Computed replacements in a nanobody against an ankyrin repeat domain-containing protein

The target is an ankyrin repeat domain-containing protein from the Cardinium endosymbiont of the dust mite Dermatophagoides farinae, and the binder is a nanobody; each chain is numbered sequentially.

Target sequence: MKDNINSVNKDGNTCAHLAVMQLSPTYNPYALKEMLKAYPNDIDLNIKNNEGKAPLDIAKENGDSYVCAIIEEHQKQYPK

Starting nanobody sequence: EVQLVESGGGLVQAGGSLRLSCVASGITLSDTLLAWYRQPPGNERDWVATIFLKIKLYADSVKGRFTVSRDNAKNTLYLQMNSLEPEDTATYYCWDNSGRIWGQGTLVTVSS

Co-folded model of the target and the binder:
Amino acid sequence: MKDNINSVNKDGNTCAHLAVMQLSPTYNPYALKEMLKAYPNDIDLNIKNNEGKAPLDIAKENGDSYVCAIIEEHQKQYPK
Amino acid sequence: EVQLVESGGGLVQAGGSLRLSCVASGITLSDTLLAWYRQPPGNERDWVATIFLKIKLYADSVKGRFTVSRDNAKNTLYLQMNSLEPEDTATYYCWDNSGRIWGQGTLVTVSS
């Protein structure tokens, strides 16, 4: 069975949304970094959840410039 | 109230295997991002593995040796640890991303 990195839960959130919505307990976004490394071409960072937000929108709302930079650099390297 | 309880730790020789369990109450595991972390003696907690839906992610140091899984009927998260090395010695914690809650931890000691 293929894993689908873009699968959503009942709120429309992908794994990337959840990794960005809540800070890592060590304040390092390990899960986000690993999913970008493991699924560089397959991950769709433009998917909007049921609130109409992509992961980058959430990172900006949180004021998390480090996570924003990670997402923006990935989108520059792997444009959809 | 959300609670996470880890178990399954112990002393094992290098090359051995252990399976850790994390039983959750007060949350539904299938709707959240769950992770295993570990804290080696005298060090900070390091990320080990993450599971969300069918997606499983691993730190480079454990890829191919550790497998994260869950049993939704038992509301339980698992970490199968194979080919253990002394460097895997740590207290292992499960983490619920939505509740921002740790379990109490379970100690794994790998002797050389």
């Amino acid at each position: 069975m293929k894993d689908n990195i873009n699968s959503v839960n009942k709120d429309g959130n992908t794994c990337a949304h959840l990794a960005v919505m809540q800070l890592s307990p060590t304040y390092n976004p390990y899960a986000l970094k690993e999913m970008l490394k493991a699924y560089p071409n397959d991950i769709d960072l433009n998917i909007k959840n049921n609130e109409g937000k992509a992961p980058l929108d959430i990172a900006k709302e949180n004021g998390d410039s480090y996570v924003c930079a990670i997402i923006e650099e990935h989108q520059k390297q792997y444009p959809k | 109230e959300v609670q996470l309880v880890e178990s399954g730790g112990g002393l094992v020789q290098a090359g051995g295997s252990l399976r850790l369990s994390c039983v959750a109450s007060g949350i539904t595991l299938s709707d959240t991002l769950l992770a295993w972390y570990r804290q080696p003696p005298g060090n900070e907690r390091d990320w080990v593995a993450t599971i969300f839906l069918k997606i499983k992610l691993y730190a480079d140091s454990v890829k191919g040796r550790f497998t994260v899984s869950r049993d939704n009927a038992k509301n339980t998260l698992y970490l199968q640890m194979n080919s253990l090395e002394p460097e895997d010695t740590a207290t292992y914690y499960c983490w619920d991303n939505s509740g921002r809650i740790w379990g109490q931890g379970t100690l794994v000691t790998v002797s050389s």

Every structure and every binding effect described here is computed by scoring modelled interfaces, not measured.

The first mutant carries three CDR2 replacements, Phe52Tyr, Leu53Trp and Ile55His. Under these changes, binding to the target is predicted to be much worse, so the starting design remains the best design so far. There, binder Phe52 packs against target Asn9, Thr14, Cys15 and Leu18, Leu53 against Ser7, and Ile55 against Asn4 and Ile5. The model finds no reliable placement for the mutant, so its new contacts are unknown. One possible reason is that the more polar His55 suits the neighbourhood of Ile5 less well, but the three effects cannot be separated.

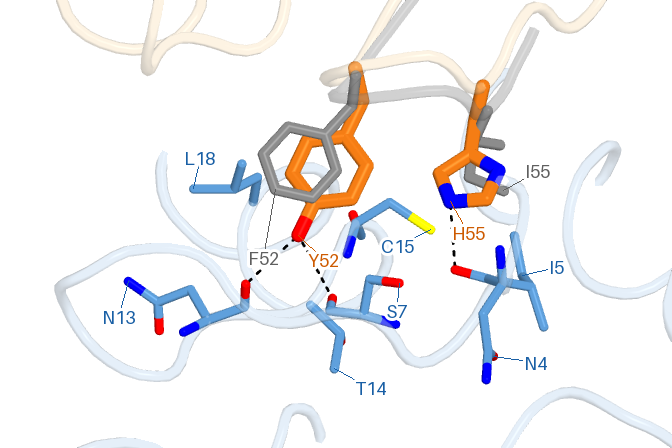
Close-up of Phe52Tyr and Ile55His, with old side chains gray, new ones orange, and target residues including Asn4, Ile5, Cys15 and Leu18 blue. These views use one predicted model apiece and draw its polar contacts as dashes; the text follows the consensus of the predictions, so the two can differ.

The next mutant combines two CDR3 replacements, Asn97Gln and Arg100Asn. Their modelled consequence for complex formation with the target is a gain, and both are carried forward. Asn97 hydrogen-bonds through its side chain to the backbone of target Leu18; Gln97 instead packs on Leu18 and Gln22. The longer glutamine side chain probably helps it reach both residues. Position 100 offers less of an explanation, since Arg100 only grazes Met21 and Leu23, and Asn100 only grazes Pro25.

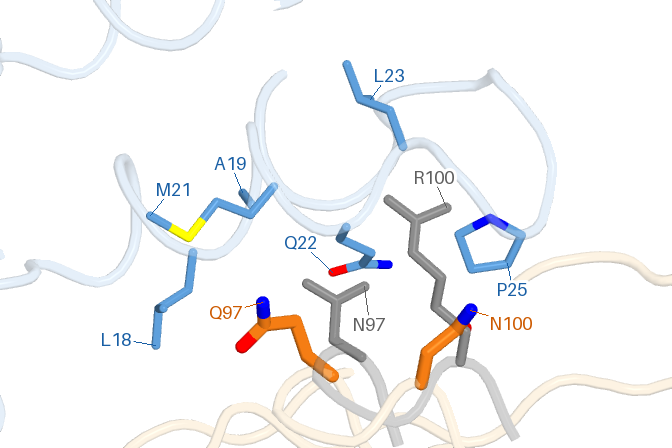
Close-up of Asn97Gln and Arg100Asn beside target residues Leu18, Met21, Gln22, Leu23 and Pro25.

Two CDR1 replacements follow, Leu29Ile and Leu33Tyr. Per the run, the pair appears to boost binding, and this mutant becomes the best design so far. Position 29 has no steady target contact before or after. Leu33 packs on target Leu18, whereas Tyr33 covers Cys15, Leu18 and Ala19, plausibly because its aromatic ring is larger. Elsewhere, binder Trp47 gains packing on Asn28, Ile55 gains Cys15, and the Gln97 side chain now hydrogen-bonds to the backbone of Leu18. The backbone hydrogen bond from binder Asp31 to target Asn9 is lost.

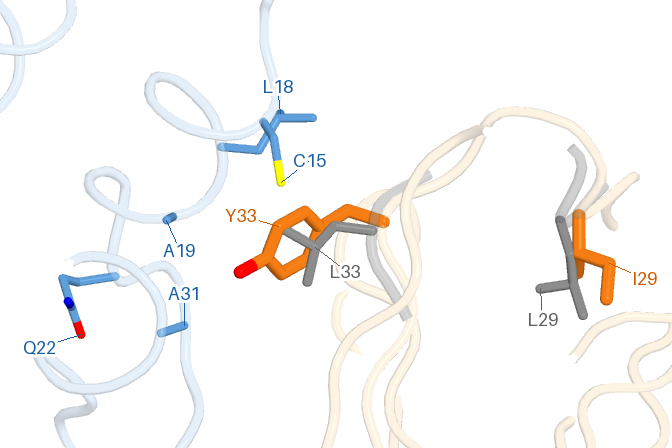
Close-up of Leu33Tyr and Leu29Ile beside target residues Cys15, Leu18, Ala19, Gln22 and Ala31.

The following mutant brings together Thr32Asp in CDR1 with Leu53Lys and Lys54Asp in CDR2. With all three in place, binding to the target rises, per model, and they are kept. Leu53 packs on target Ser7; Lys53 instead makes a side-chain hydrogen bond to the backbone of Val8. An amine can form such a bond and leucine's hydrocarbon side chain cannot, which may contribute to the gain. Position 32 has no steady contact in either version, and both Lys54 and Asp54 make only slight contact with target Asp3, so the contacts do not show what these two changes add.

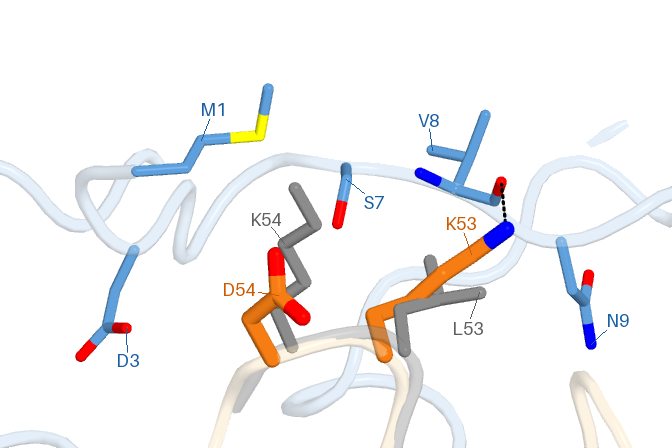
Close-up of Leu53Lys and Lys54Asp beside target residues Met1, Asp3, Ser7, Val8 and Asn9.

Phe52Met and Ile55Leu are then introduced together in CDR2. This is predicted to lower binding to the target by a large margin, and the best design so far is unchanged. In that design Phe52 packs on Asn9, Thr14, Cys15 and Leu18, and Ile55 on Asp3, Ile5 and Cys15. In the mutant the binder adopts a different pose: Met52 packs on Ile5 alone, and Leu55 moves to Met35, Ala38 and Tyr39. Both new side chains are hydrophobic, so hydrophobicity by itself does not seem to preserve the original arrangement.

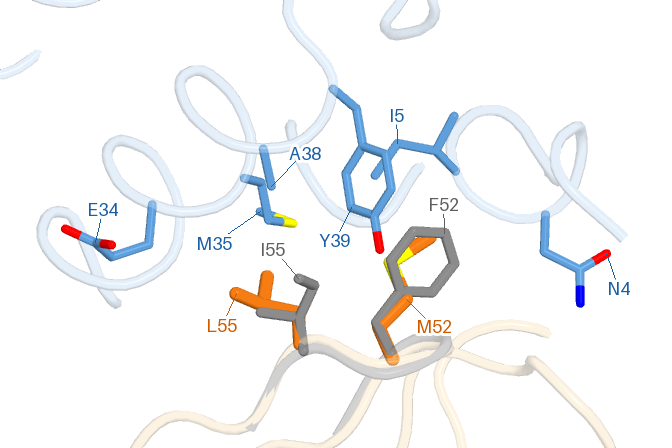
Close-up of Phe52Met and Ile55Leu, with the old binder laid onto the new pose, beside target residues Asn4, Ile5, Glu34, Met35, Ala38 and Tyr39.

Another mutant pairs Tyr33Met in CDR1 with Ile55His in CDR2. Under this pair, binding to the target is much worse in the prediction, and neither is adopted. Tyr33 packs on target Cys15, Leu18, Ala19 and Gln22 and also hydrogen-bonds to Gln22, while Ile55 packs on Asp3, Ile5 and Cys15. No dependable pose emerges for the mutant. Methionine lacks the tyrosine hydroxyl and cannot replace its hydrogen bond in kind, which may matter, although His55 could equally be responsible.

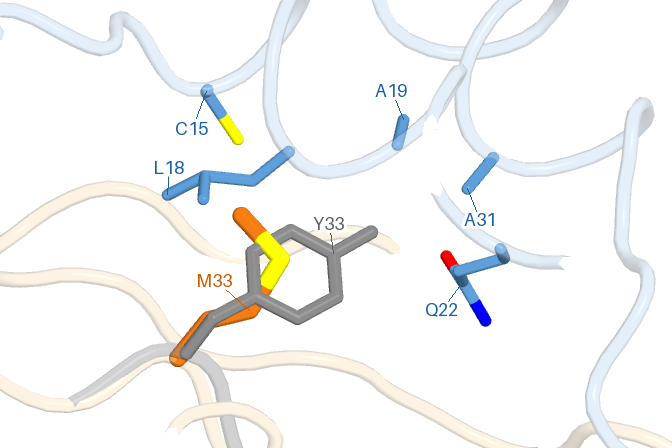
Close-up of Tyr33Met, with the variant laid onto the earlier design's pose, beside target residues Cys15, Leu18, Ala19, Gln22 and Ala31.

CDR2 changes again with Phe52Ile and Ile55Phe. The expected consequence for complex formation with the target is a large loss, so the best design so far stands. Ile52 keeps Cys15 and Leu18 but gives up Asn9 and Thr14, as might be expected of a smaller side chain. The pose shifts, and Phe55 leaves Asp3, Ile5 and Cys15 for Glu34, Met35 and Tyr39. Lys53 gains a hydrogen bond to Ser7 and packing on Cys15, and Leu57 gains Tyr30. Against this, Tyr33 loses its packing on Cys15, and both Tyr33 and Tyr37 lose hydrogen bonds to Gln22.

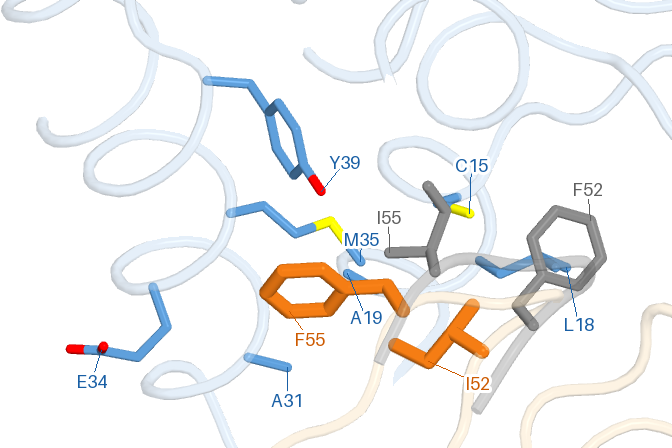
Close-up of Phe52Ile and Ile55Phe beside target residues Cys15, Leu18, Ala31, Glu34, Met35 and Tyr39.

Phe52Tyr now returns, this time with Ile55Asp. Per the run, the combination appears to compromise binding severely, and it is dropped. The packing of Phe52 on Asn9, Thr14, Cys15 and Leu18, and of Ile55 on Asp3, Ile5 and Cys15, has no trustworthy counterpart in the mutant, whose pose is unresolved. Asp55 would bring a negative charge to a place where Ile55 touches the target's own Asp3, a likely source of repulsion.

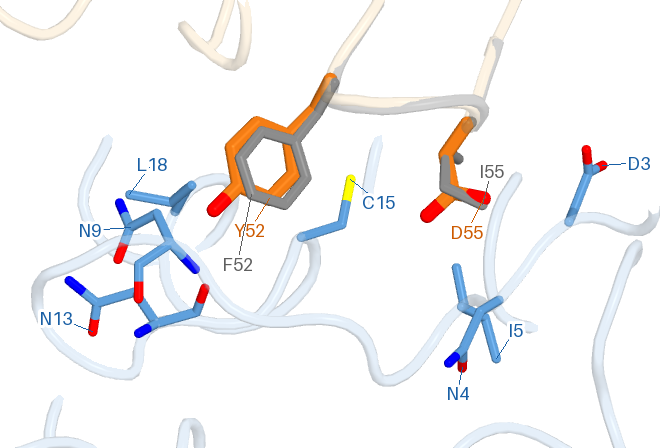
Close-up of Phe52Tyr and Ile55Asp, with the variant laid onto the earlier design's pose, beside target residues Asp3, Ile5, Asn9, Cys15 and Leu18.

The next mutant joins Tyr33Phe in CDR1 to Ile55Arg in CDR2. With both present, binding to the target drops sharply, per model, and the best design so far is retained. Phe33 keeps the aromatic ring but not the hydroxyl, so the hydrogen bond from Tyr33 to Gln22 cannot be remade in kind. Arg55 replaces a hydrophobic side chain that packs on Asp3, Ile5 and Cys15. The model commits to no pose, and the pair leaves open which change does the harm.

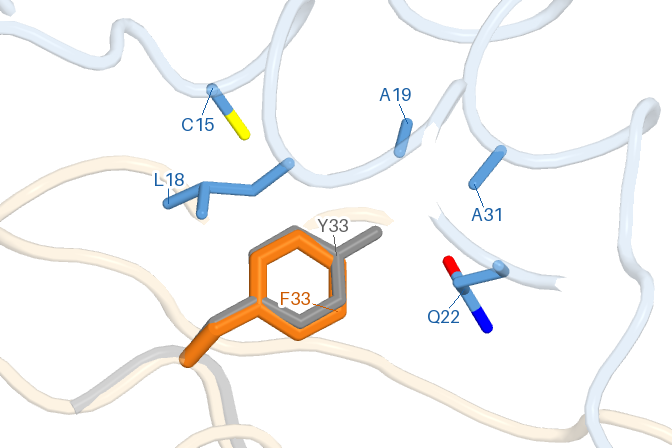
Close-up of Tyr33Phe, with the variant laid onto the earlier design's pose, beside target residues Cys15, Leu18, Ala19, Gln22 and Ala31.

Three CDR2 positions change together in Phe52Pro, Ile55Pro and Leu57Thr. Introducing them is predicted to lower binding to the target greatly, and none is carried forward. Besides the contacts of Phe52 and Ile55 already described, Leu57 packs on target Ala31, Glu34 and Met35. No convincing placement is found for the mutant. Proline is smaller than phenylalanine and threonine is more polar than leucine, so less hydrophobic packing is a reasonable suspicion.

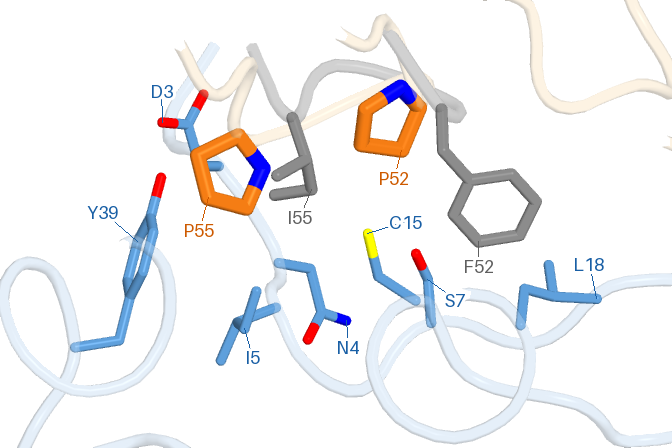
Close-up of Phe52Pro and Ile55Pro, with the variant laid onto the earlier design's pose, beside target residues Asp3, Ile5, Cys15, Leu18 and Tyr39.

Phe52Ser in CDR2 is next combined with Gln97Leu in CDR3. Under this pair, binding to the target is again much worse by prediction, and the best design so far holds. Phe52 fills the area around Asn9, Thr14, Cys15 and Leu18, and Gln97 both packs on Leu18 and hydrogen-bonds to its backbone. The mutant's pose is too uncertain to read. Serine is small and polar, a probable mismatch for a site occupied by a large aromatic ring, while Leu97 has no side-chain group for the hydrogen bond.

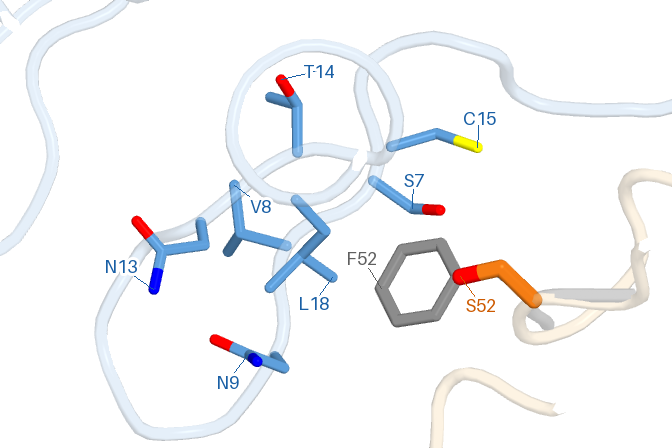
Close-up of Phe52Ser, with the variant laid onto the earlier design's pose, beside target residues Ser7, Asn9, Thr14, Cys15 and Leu18.

A further mutant changes neighbouring CDR1 residues, with Asp32Ser and Tyr33Leu. The computed consequence for complex formation with the target is a loss, plain but not drastic, and the pair is left out. Position 32 has no steady contact in either version. Leu33 packs only on Leu18, without Cys15, Ala19, Gln22 or the hydrogen bond to Gln22, consistent with a smaller side chain that lacks a hydroxyl. Asp31 gains packing on Asn9 and Lys10 and a side-chain hydrogen bond to the backbone of Lys10, but framework Tyr37 loses its hydrogen bonds to Gln22 and the backbone of Thr26, along with packing on Thr26.

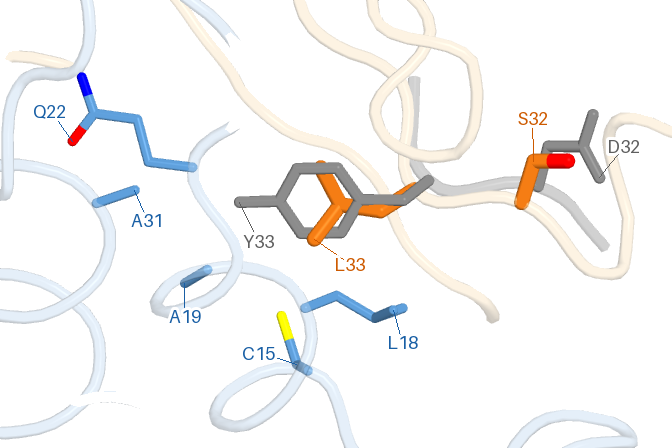
Close-up of Tyr33Leu and Asp32Ser beside target residues Cys15, Leu18, Ala19, Gln22 and Ala31.

Tyr33Ile and Phe52Leu then replace two aromatic residues at once. Per the run, the double replacement appears to compromise binding heavily, and the best design so far stays in place. Tyr33 and Phe52 both pack on target Cys15 and Leu18, and no settled pose shows what Ile33 and Leu52 would touch instead. The loss of two aromatic rings from the same area is a plausible cause.

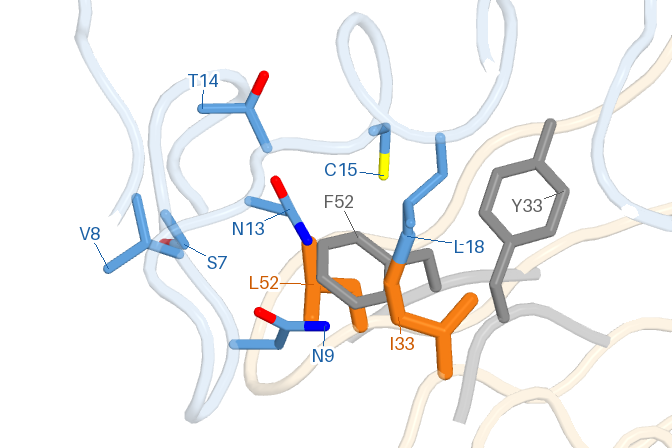
Close-up of Phe52Leu and Tyr33Ile beside target residues Ser7, Asn9, Thr14, Cys15 and Leu18.

The next mutant spans all three loops with Tyr33Phe, Leu57Glu and Gln97Arg. With these replacements, binding to the target falls steeply, per model, and none is retained. Leu57 packs on Ala31, Glu34 and Met35, so Glu57 would probably set a negative charge near the target's Glu34. Tyr33 and Gln97 also give up side chains that hydrogen-bond to Gln22 and to the backbone of Leu18. The predicted pose is unreliable, and the three contributions stay entangled.

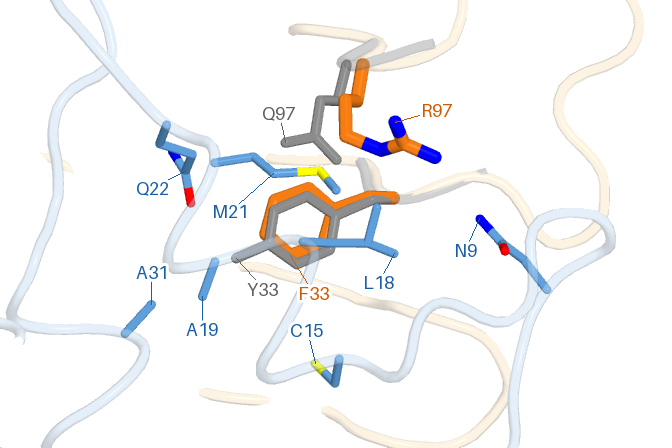
Close-up of Tyr33Phe and Gln97Arg, with the variant laid onto the earlier design's pose, beside target residues Cys15, Leu18, Ala19, Met21 and Gln22.

Tyr33Val and Lys53Thr come next, in CDR1 and CDR2. Introducing both is expected to lower binding to the target by a wide margin, leaving the best design so far as it was. Tyr33 supplies broad packing and a hydrogen bond to Gln22, and Lys53 a hydrogen bond to the backbone of Val8. Whether any of this survives cannot be told from the mutant's poorly defined pose. Both new side chains are shorter, which may leave these contacts out of reach.

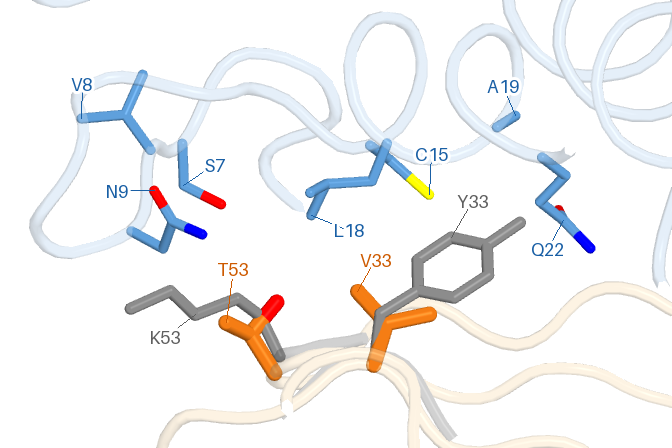
Close-up of Tyr33Val and Lys53Thr, with the variant laid onto the earlier design's pose, beside target residues Val8, Cys15, Leu18, Ala19 and Gln22.

Phe52Val and Leu57Met form another CDR2 mutant. Under this pair, binding to the target is predicted to be much worse, and neither replacement is accepted. Phe52 packs on Asn9, Thr14, Cys15 and Leu18, and Leu57 on Ala31, Glu34 and Met35; the model gives no firm pose for the new residues. Valine is much smaller than phenylalanine and probably fills less of its site, but the contribution of Met57 cannot be isolated.

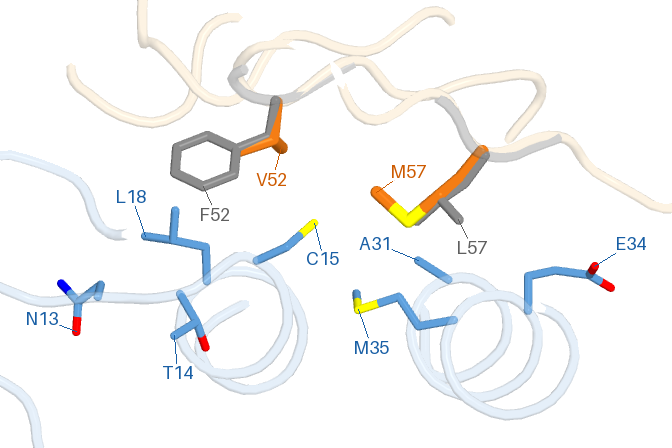
Close-up of Phe52Val and Leu57Met, with the variant laid onto the earlier design's pose, beside target residues Thr14, Cys15, Leu18, Ala31, Glu34 and Met35.

The best design overall is therefore the mutant that adds Thr32Asp, Leu53Lys and Lys54Asp to the four earlier accepted replacements, Asn97Gln, Arg100Asn, Leu29Ile and Leu33Tyr. It is predicted to bind far better than the starting design, with a confidently modelled interface.

Final nanobody sequence: EVQLVESGGGLVQAGGSLRLSCVASGITISDDYLAWYRQPPGNERDWVATIFKDIKLYADSVKGRFTVSRDNAKNTLYLQMNSLEPEDTATYYCWDQSGNIWGQGTLVTVSS

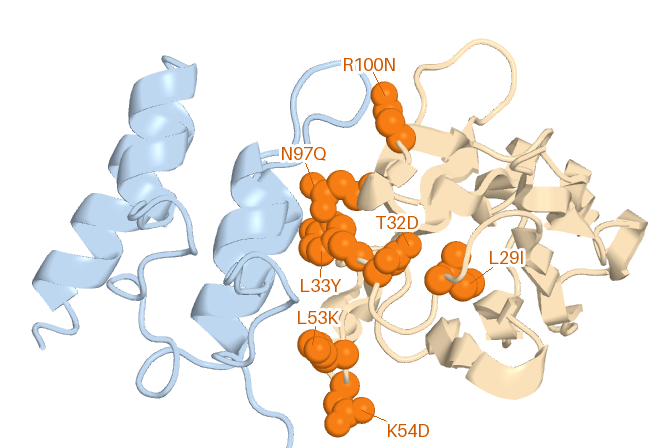
The whole final complex, with the target pale blue, the binder pale orange, and the side chains that differ from the start shown as orange spheres.

Taken together, the predictions favor a binder that keeps a hydrophobic, partly aromatic centre over target Cys15 and Leu18 and surrounds it with well-placed polar contacts. At position 52 they favor phenylalanine: tyrosine, methionine, isoleucine, proline, serine, leucine and valine all appear only in mutants that fare much worse, though always alongside another change. At position 55 they favor isoleucine, near Asp3, Ile5 and Cys15. Charged and polar replacements are best avoided there, and leucine and phenylalanine fare no better in their combinations, so a hydrophobic side chain alone is not enough.

Position 33 appears to want tyrosine, which offers both a broad ring and a hydrogen bond to Gln22; every mutant that removes it is predicted to be worse, again never in isolation. Position 57 suits leucine against Ala31, Glu34 and Met35, and an acidic residue near Glu34 looks risky. Lysine at 53 and glutamine at 97 are favored for their hydrogen bonds to the backbones of Val8 and Leu18. In the framework, Asp60 and Lys63 form salt bridges with target Lys37 and Glu34, and Trp47, Tyr37, Trp95 and Trp102 add further contacts; none of these is varied, so keeping them is a cautious choice, not a tested one. The benefit of the accepted changes at 29, 32, 54 and 100 remains unexplained by their contacts.